Substitutions in a minibinder against a Paracoccus FCD domain

The binder covers a mostly helical surface near the C-terminal end of its target, an FCD domain-containing protein from Paracoccus. Charged side chains share this surface with small and hydrophobic ones. All structures and binding outcomes here are computed predictions, and none is an experimental measurement.

Target sequence: MTSDPKTLLDLFEALAEIEALCATLAAQRARASDLRRLEDALRRMEVAAPPEYPQLNLDFHDRVCRMSRNGELARLACGLRHRLAPLRHVQLAHADRQERSMREHQALVDAIGVRDGPLAGSIMRAHQRIAMREVLFLHEPSAV

Starting binder sequence: MRRYLSGFSRRKWKALRRMFSFLSDEELLDFVADQGYHNPDELTQEDFEDILDALERIREERR

The 63-residue binder meets the target mainly through its first and third helices. Below, residues numbered up to 63 are the binder's, and higher numbers are the target's. Each trial is made on, and compared with, the working design, meaning the best so far.

Trial 1. What does M to Y at position 19, in the first helix, do?

Result: A large predicted loss, so methionine stays. M19 rests against target E104, A107 and I123, whereas the tyrosine variant cannot be placed reliably. A rigid ring may fit poorly where a slender, flexible chain lies.

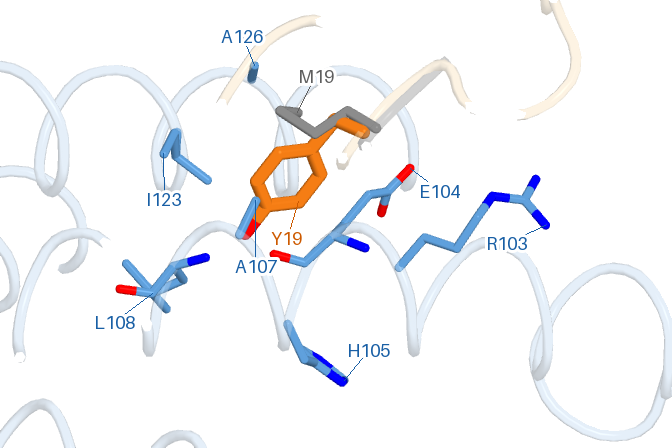
M to Y at position 19, overlaid on the earlier pose near E104, A107 and I123, with the old side chain gray, the new one orange and target residues blue. Throughout, dashed lines are the polar contacts of just the one model drawn; the text follows the consensus of the predictions, so the two can differ.

Trial 2. How do K to L at position 12, E to Q at position 49 and E to Y at position 60 fare together?

Result: The modelled interface deteriorates sharply, leaving the pose uncertain, and all are discarded. K12 only grazes target L119, but E49 hydrogen-bonds to S122 and pairs with R125, while E60 pairs with R133. Removing those negative charges may hurt, though no substitution is isolated.

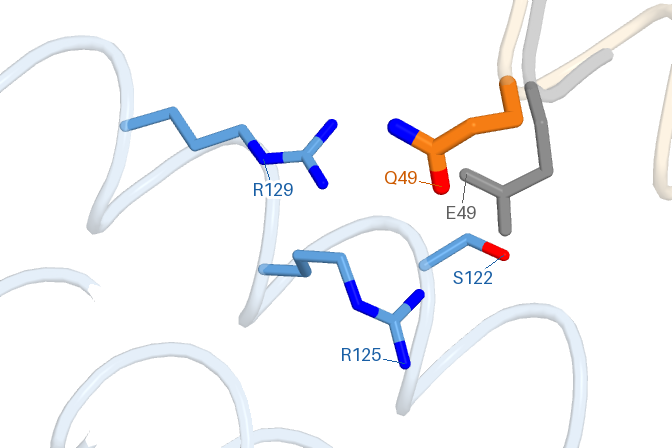
E to Q at position 49, overlaid on the earlier pose near S122, R125 and R129.

Trial 3. What follows from I to E at position 58, in the third helix?

Result: The variant is superior by the score and becomes the working design. Neither side chain touches the target consistently, so contacts do not explain the gain.

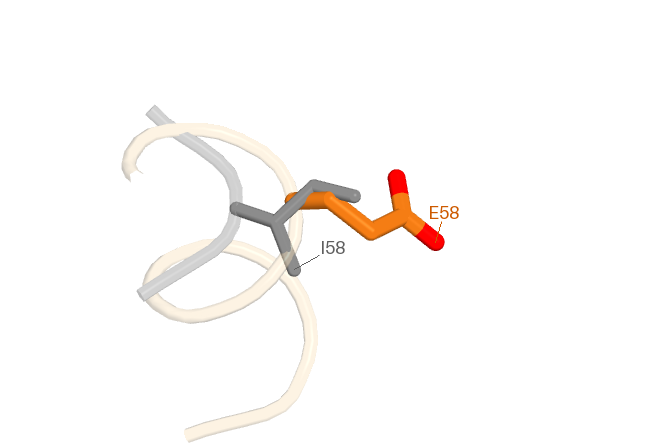
I to E at position 58, with no target residue close enough to draw.

Trial 4. What about reversing a charge, with R to E at position 59?

Result: A predicted gain, and it is kept. Arginine forms a salt bridge with target E104 but lies against the positive R100. Glutamate loses that bridge and sits near the negative E104 and E134. Relief from the nearby arginine may help, but the new contacts offer no clear explanation.

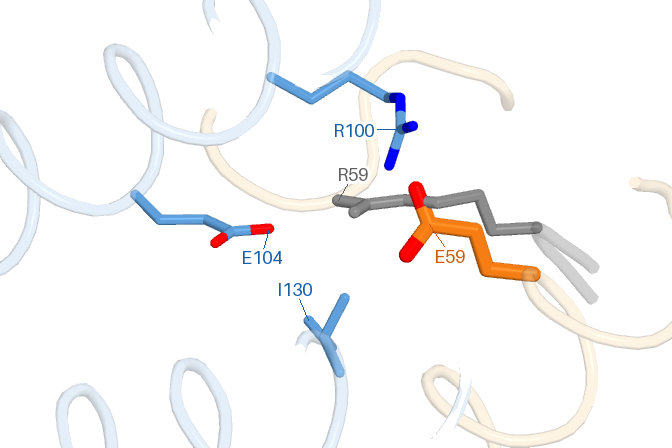
R to E at position 59, with target R100, E104 and I130.

Trial 5. How does Q to P at position 45, in the third helix, turn out?

Result: It is far inferior by the score, and glutamine remains. Q45 hydrogen-bonds to target S122, while proline has no polar side-chain group and makes no lasting contact. The bond may matter in this particular design.

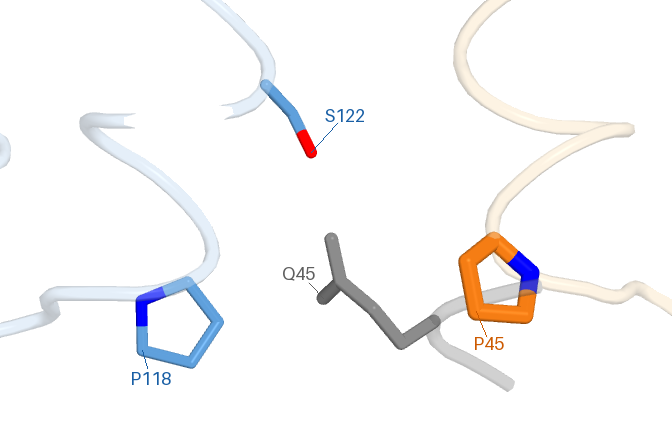
Q to P at position 45, with target P118 and S122.

Trial 6. What comes of F to R at position 8, in the first helix?

Result: The prediction is essentially unchanged, so F8 stays. Phenylalanine just brushes target D116, and arginine forms a salt bridge with it. Elsewhere, the M19 backbone bonds to R100 and E56 pairs with R129, while E60 no longer rests against R133. New charge pairs do not guarantee a gain.

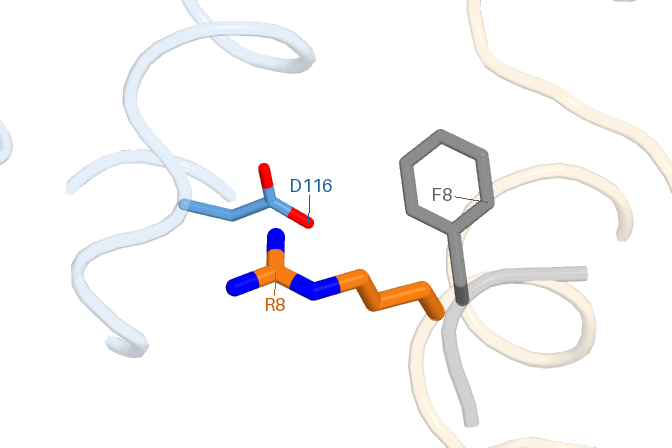
F to R at position 8, with target D116.

Trial 7. What happens with F to K at position 8, E to I at position 49 and R to K at position 63?

Result: A large predicted loss, with no dependable pose, and the set is dropped. F8 makes little contact, and terminal R63 lies against target E134, near R100. Isoleucine cannot reproduce the bonds from E49 to S122 and R125, making it a plausible but unproven cause.

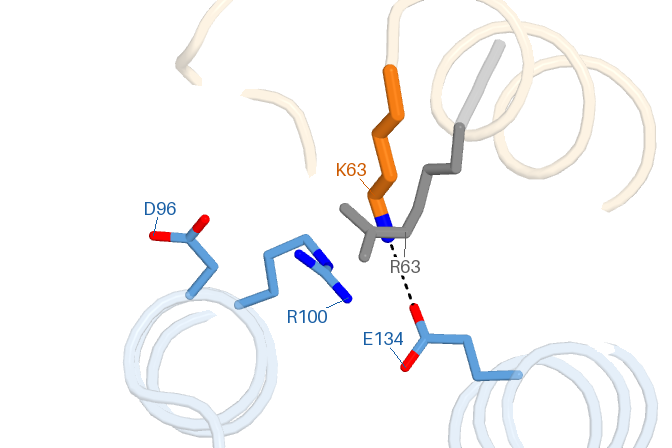
R to K at position 63, with target D96, R100 and E134.

Trial 8. How do S to N at loop position 21 and E to R at position 60 perform?

Result: The modelled interface improves, and both are carried forward. N21 still lies against target R103 but lacks serine's hydrogen bond, and R60 gives up the salt bridge to R133. Meanwhile, R103 gains a hydrogen bond to the M19 backbone and a salt bridge to E59, as R18, L52 and E56 lose some packing. The rearrangement around R103 may account for the gain, but neither substitution can be credited alone.

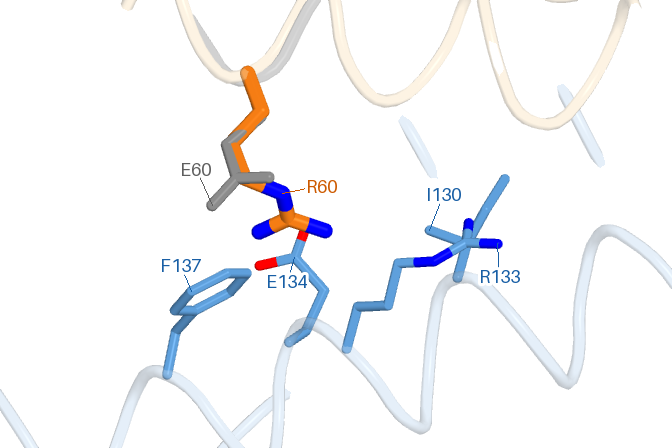
E to R at position 60, with the old binder overlaid on the new pose near R133, E134 and F137.

Trial 9. What does F to R at position 8 do in this new setting?

Result: The two designs are about level by the score, and F8 is retained. Neither residue holds a contact with the target here, and binder D53 loses its salt bridge to R129 with little apparent cost.

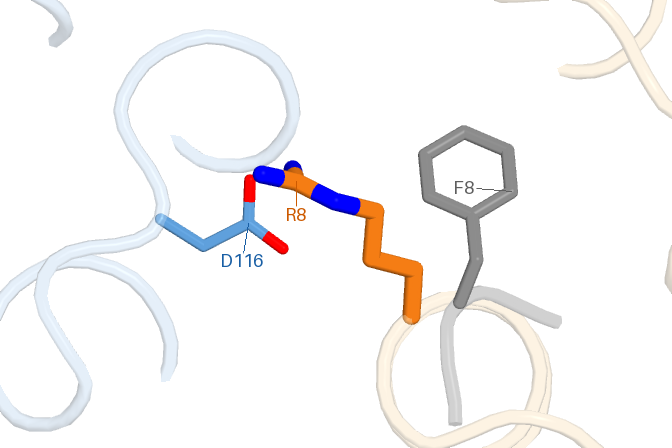
F to R at position 8, shown beside target D116.

Trial 10. What is the effect of F to N at position 48, L to M at position 52 and E to Y at position 59?

Result: The variant is far inferior by the score, its placement is uncertain, and it is set aside. In the working design, F48 covers target L119 and S122, L52 meets A126, and E59 pairs with R103. Losing a hydrophobic ring or a charge pair could each be costly.

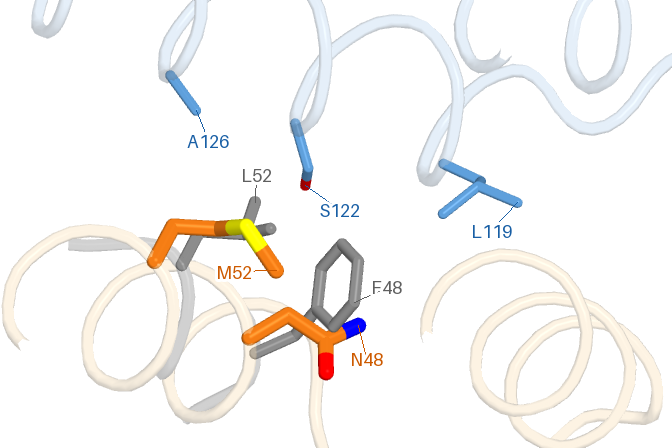
L to M at position 52 and F to N at position 48, overlaid on the earlier pose near L119, S122 and A126.

Trial 11. How about F to I at position 20, Q to R at position 45 and R to F at position 63?

Result: The modelled interface deteriorates greatly, with no trustworthy pose, and none is kept. Loop residue F20 only skims target R103, and R63 lies against R100. Q45 hydrogen-bonds to S122 and the P118 backbone. Arginine there would add bulk and positive charge near R125, one possible cause among several.

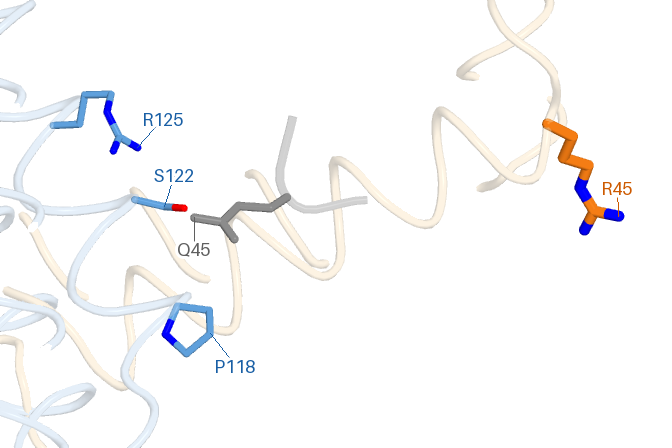
Q to R at position 45, overlaid on the earlier pose near P118, S122 and R125.

Trial 12. What do Q to H at position 45, L to F at position 52 and R to H at position 60 produce?

Result: A large predicted loss, so the working design stands. H45 touches target P118 without glutamine's hydrogen bonds, and H60 grazes F137 instead of R133. F52 spreads beyond A126 onto S122 and I123. That wider contact does not rescue the variant, and the ring may crowd the helices.

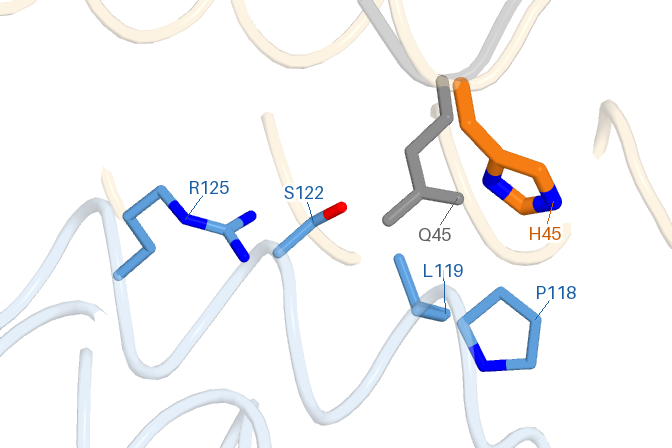
Q to H at position 45, with target P118, L119, S122 and R125.

Trial 13. What happens on shortening R to A at position 11, in the first helix?

Result: The score hardly moves, and arginine stays. R11 lies against target V114 and forms a salt bridge with D116, whereas alanine makes only glancing contact with them and L119. D53 also loses its pairing with R129. The R11 bridge therefore appears dispensable.

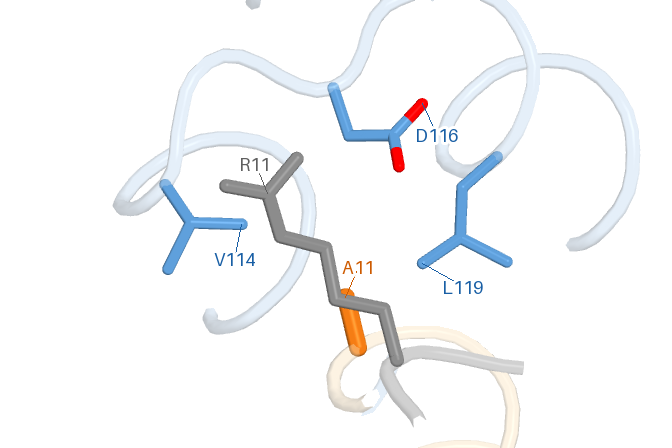
R to A at position 11, with target V114, D116 and L119.

Trial 14. How do F to L at position 48, D to N at position 53 and R to Y at position 60 compare?

Result: They are far inferior by the score and are dropped. L48 scarcely reaches target L119 and S122, and N53 trades salt bridges with R129 and R133 for a hydrogen bond to R129. M19 and E59 also lose their bonds to R103. New packing by Y60 against R133 and F137, and by A15, R18 and L52, seems insufficient to compensate.

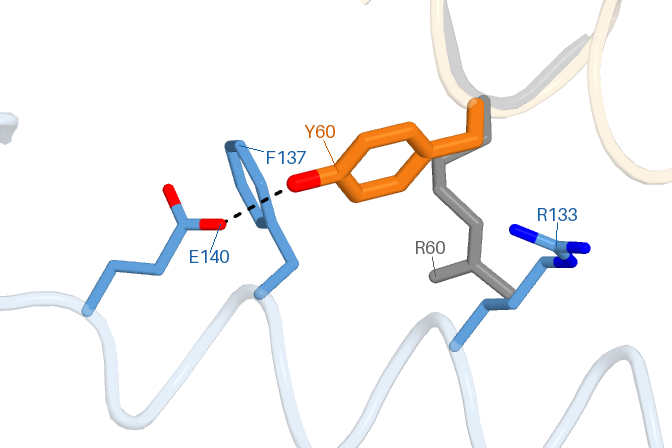
R to Y at position 60, with the old binder overlaid on the new pose near R133, F137 and E140.

Trial 15. What results from E to I at position 56 with R to H at position 63?

Result: The modelled interface deteriorates, and neither is adopted. I56 touches target A126, I130 and R133 but cannot keep glutamate's salt bridge to R133, and H63 leaves R100. D53 also loses R133, and M19 loses R103 and A107, although A15 and R18 gain contacts. The lost charge pairing may outweigh the added packing.

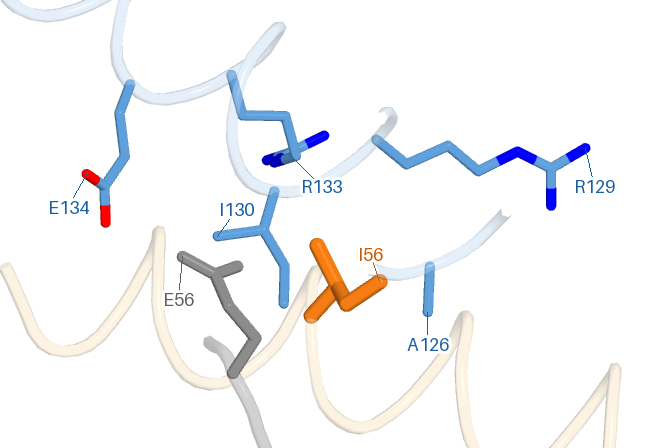
E to I at position 56, with target A126, I130 and R133.

Trial 16. What do F to R at position 8, N to P at position 21 and L to V at position 52 do together?

Result: A predicted gain, and all enter the working design. R8 pairs with target D116, P21 keeps the contact with R103, and V52 still meets A126. F48 now reaches I123 in place of M19. Since R8 alone changes little in earlier trials, a stiffer loop or a closer fit around the smaller valine may contribute.

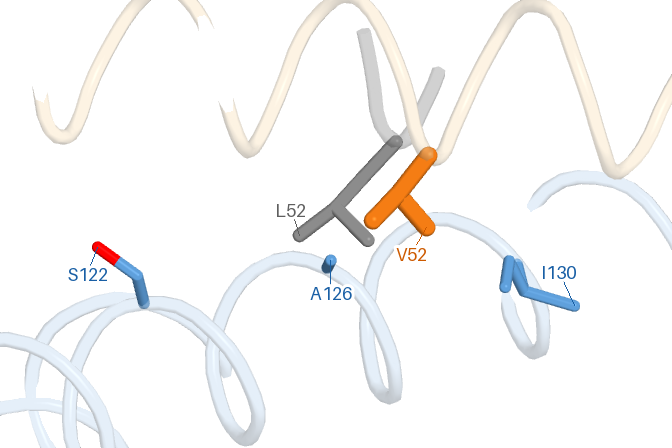
L to V at position 52, with target S122, A126 and I130.

Trial 17. What follows from G to E at position 7, R to N at position 11 and Q to P at position 45?

Result: This variant is superior by the score and is carried forward. E7 stays clear of the target, like glycine. N11 replaces the salt bridge to target D116 with a hydrogen bond, and R8 settles against D116. P45 gives up glutamine's hydrogen bonds and only brushes S122. Proline alone causes a large predicted loss in trial 5, so its effect apparently depends on the surrounding sequence, in a way the contacts leave unexplained.

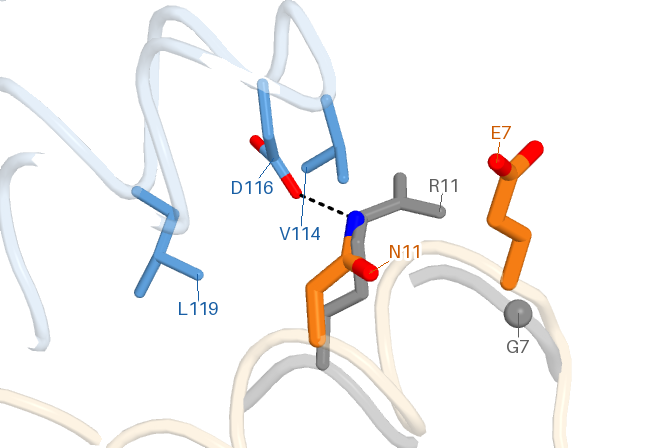
R to N at position 11 and G to E at position 7, with target V114, D116 and L119.

Trial 18. How do M to R at position 19 and D to N at position 53 fare?

Result: A large predicted loss, with no reliable placement, and both are discarded. M19 rests against target E104 and A107, where arginine would bring positive charge close to R103. Asparagine removes the charge that pairs D53 with R129 and R133. Either could be responsible.

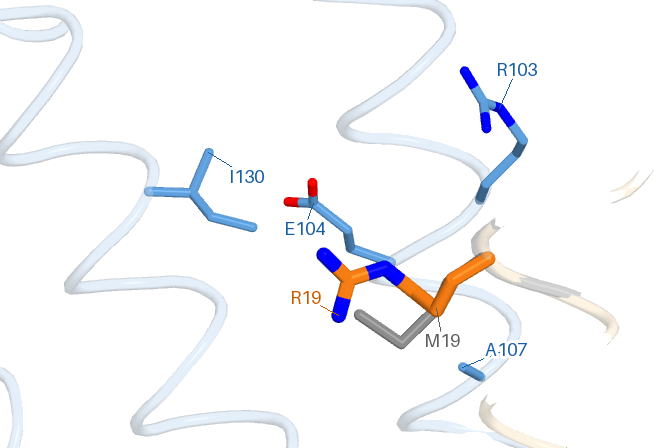
M to R at position 19, overlaid on the earlier pose near R103, E104 and A107.

Trial 19. What about E to I at position 56 with R to P at position 60?

Result: The pair is inferior by the score and is not kept. I56 touches target R100 and I130 but forfeits the salt bridge to R133, and D53 loses R129. P60 makes no lasting contact and may disturb the helix. New contacts from K12 to L119, the P45 backbone to S122 and E59 to R100 apparently do not make up the difference.

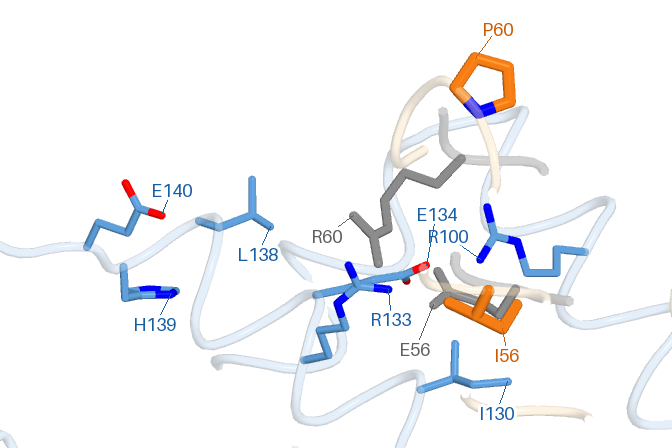
E to I at position 56 and R to P at position 60, with target R100, I130, R133 and E134.

The best design is the one from trial 17, which carries E7, R8, N11, P21, P45, V52, E58, E59 and R60. It is far superior to the start by the score, and its interface is predicted with confidence.

Final binder sequence: MRRYLSERSRNKWKALRRMFPFLSDEELLDFVADQGYHNPDELTPEDFEDIVDALEREERERR

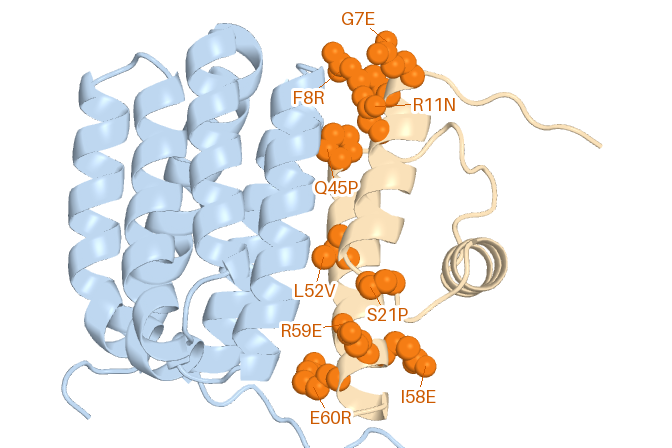
The final complex, with the target pale blue, the binder pale orange and side chains that differ from the start as orange spheres.

For this target, the predictions favor a compact hydrophobic center: flexible methionine at binder position 19 against target E104 and A107, phenylalanine at 48 over L119, S122 and I123, and a modest aliphatic residue at 52 facing A126. Around it they favor acidic side chains facing the target's arginines, with E49 toward R125 and R129, D53 toward R129 and R133, E56 toward R133 and E59 toward R103. Binder R18 pairs with D110 throughout the best design's model and is never substituted. At the edges, R8 and N11 meet D116 and P21 meets R103, though salt bridges to D116 appear optional.

The predictions discourage tyrosine or arginine at 19, smaller side chains at 48, a ring at 52 and loss of charge at 49, 53 or 56. Of these, only tyrosine at 19 is tested alone, so the rest are inferences from combined substitutions. Position 45 calls for caution, since proline there accompanies a predicted gain in one setting and gives a large predicted loss in another.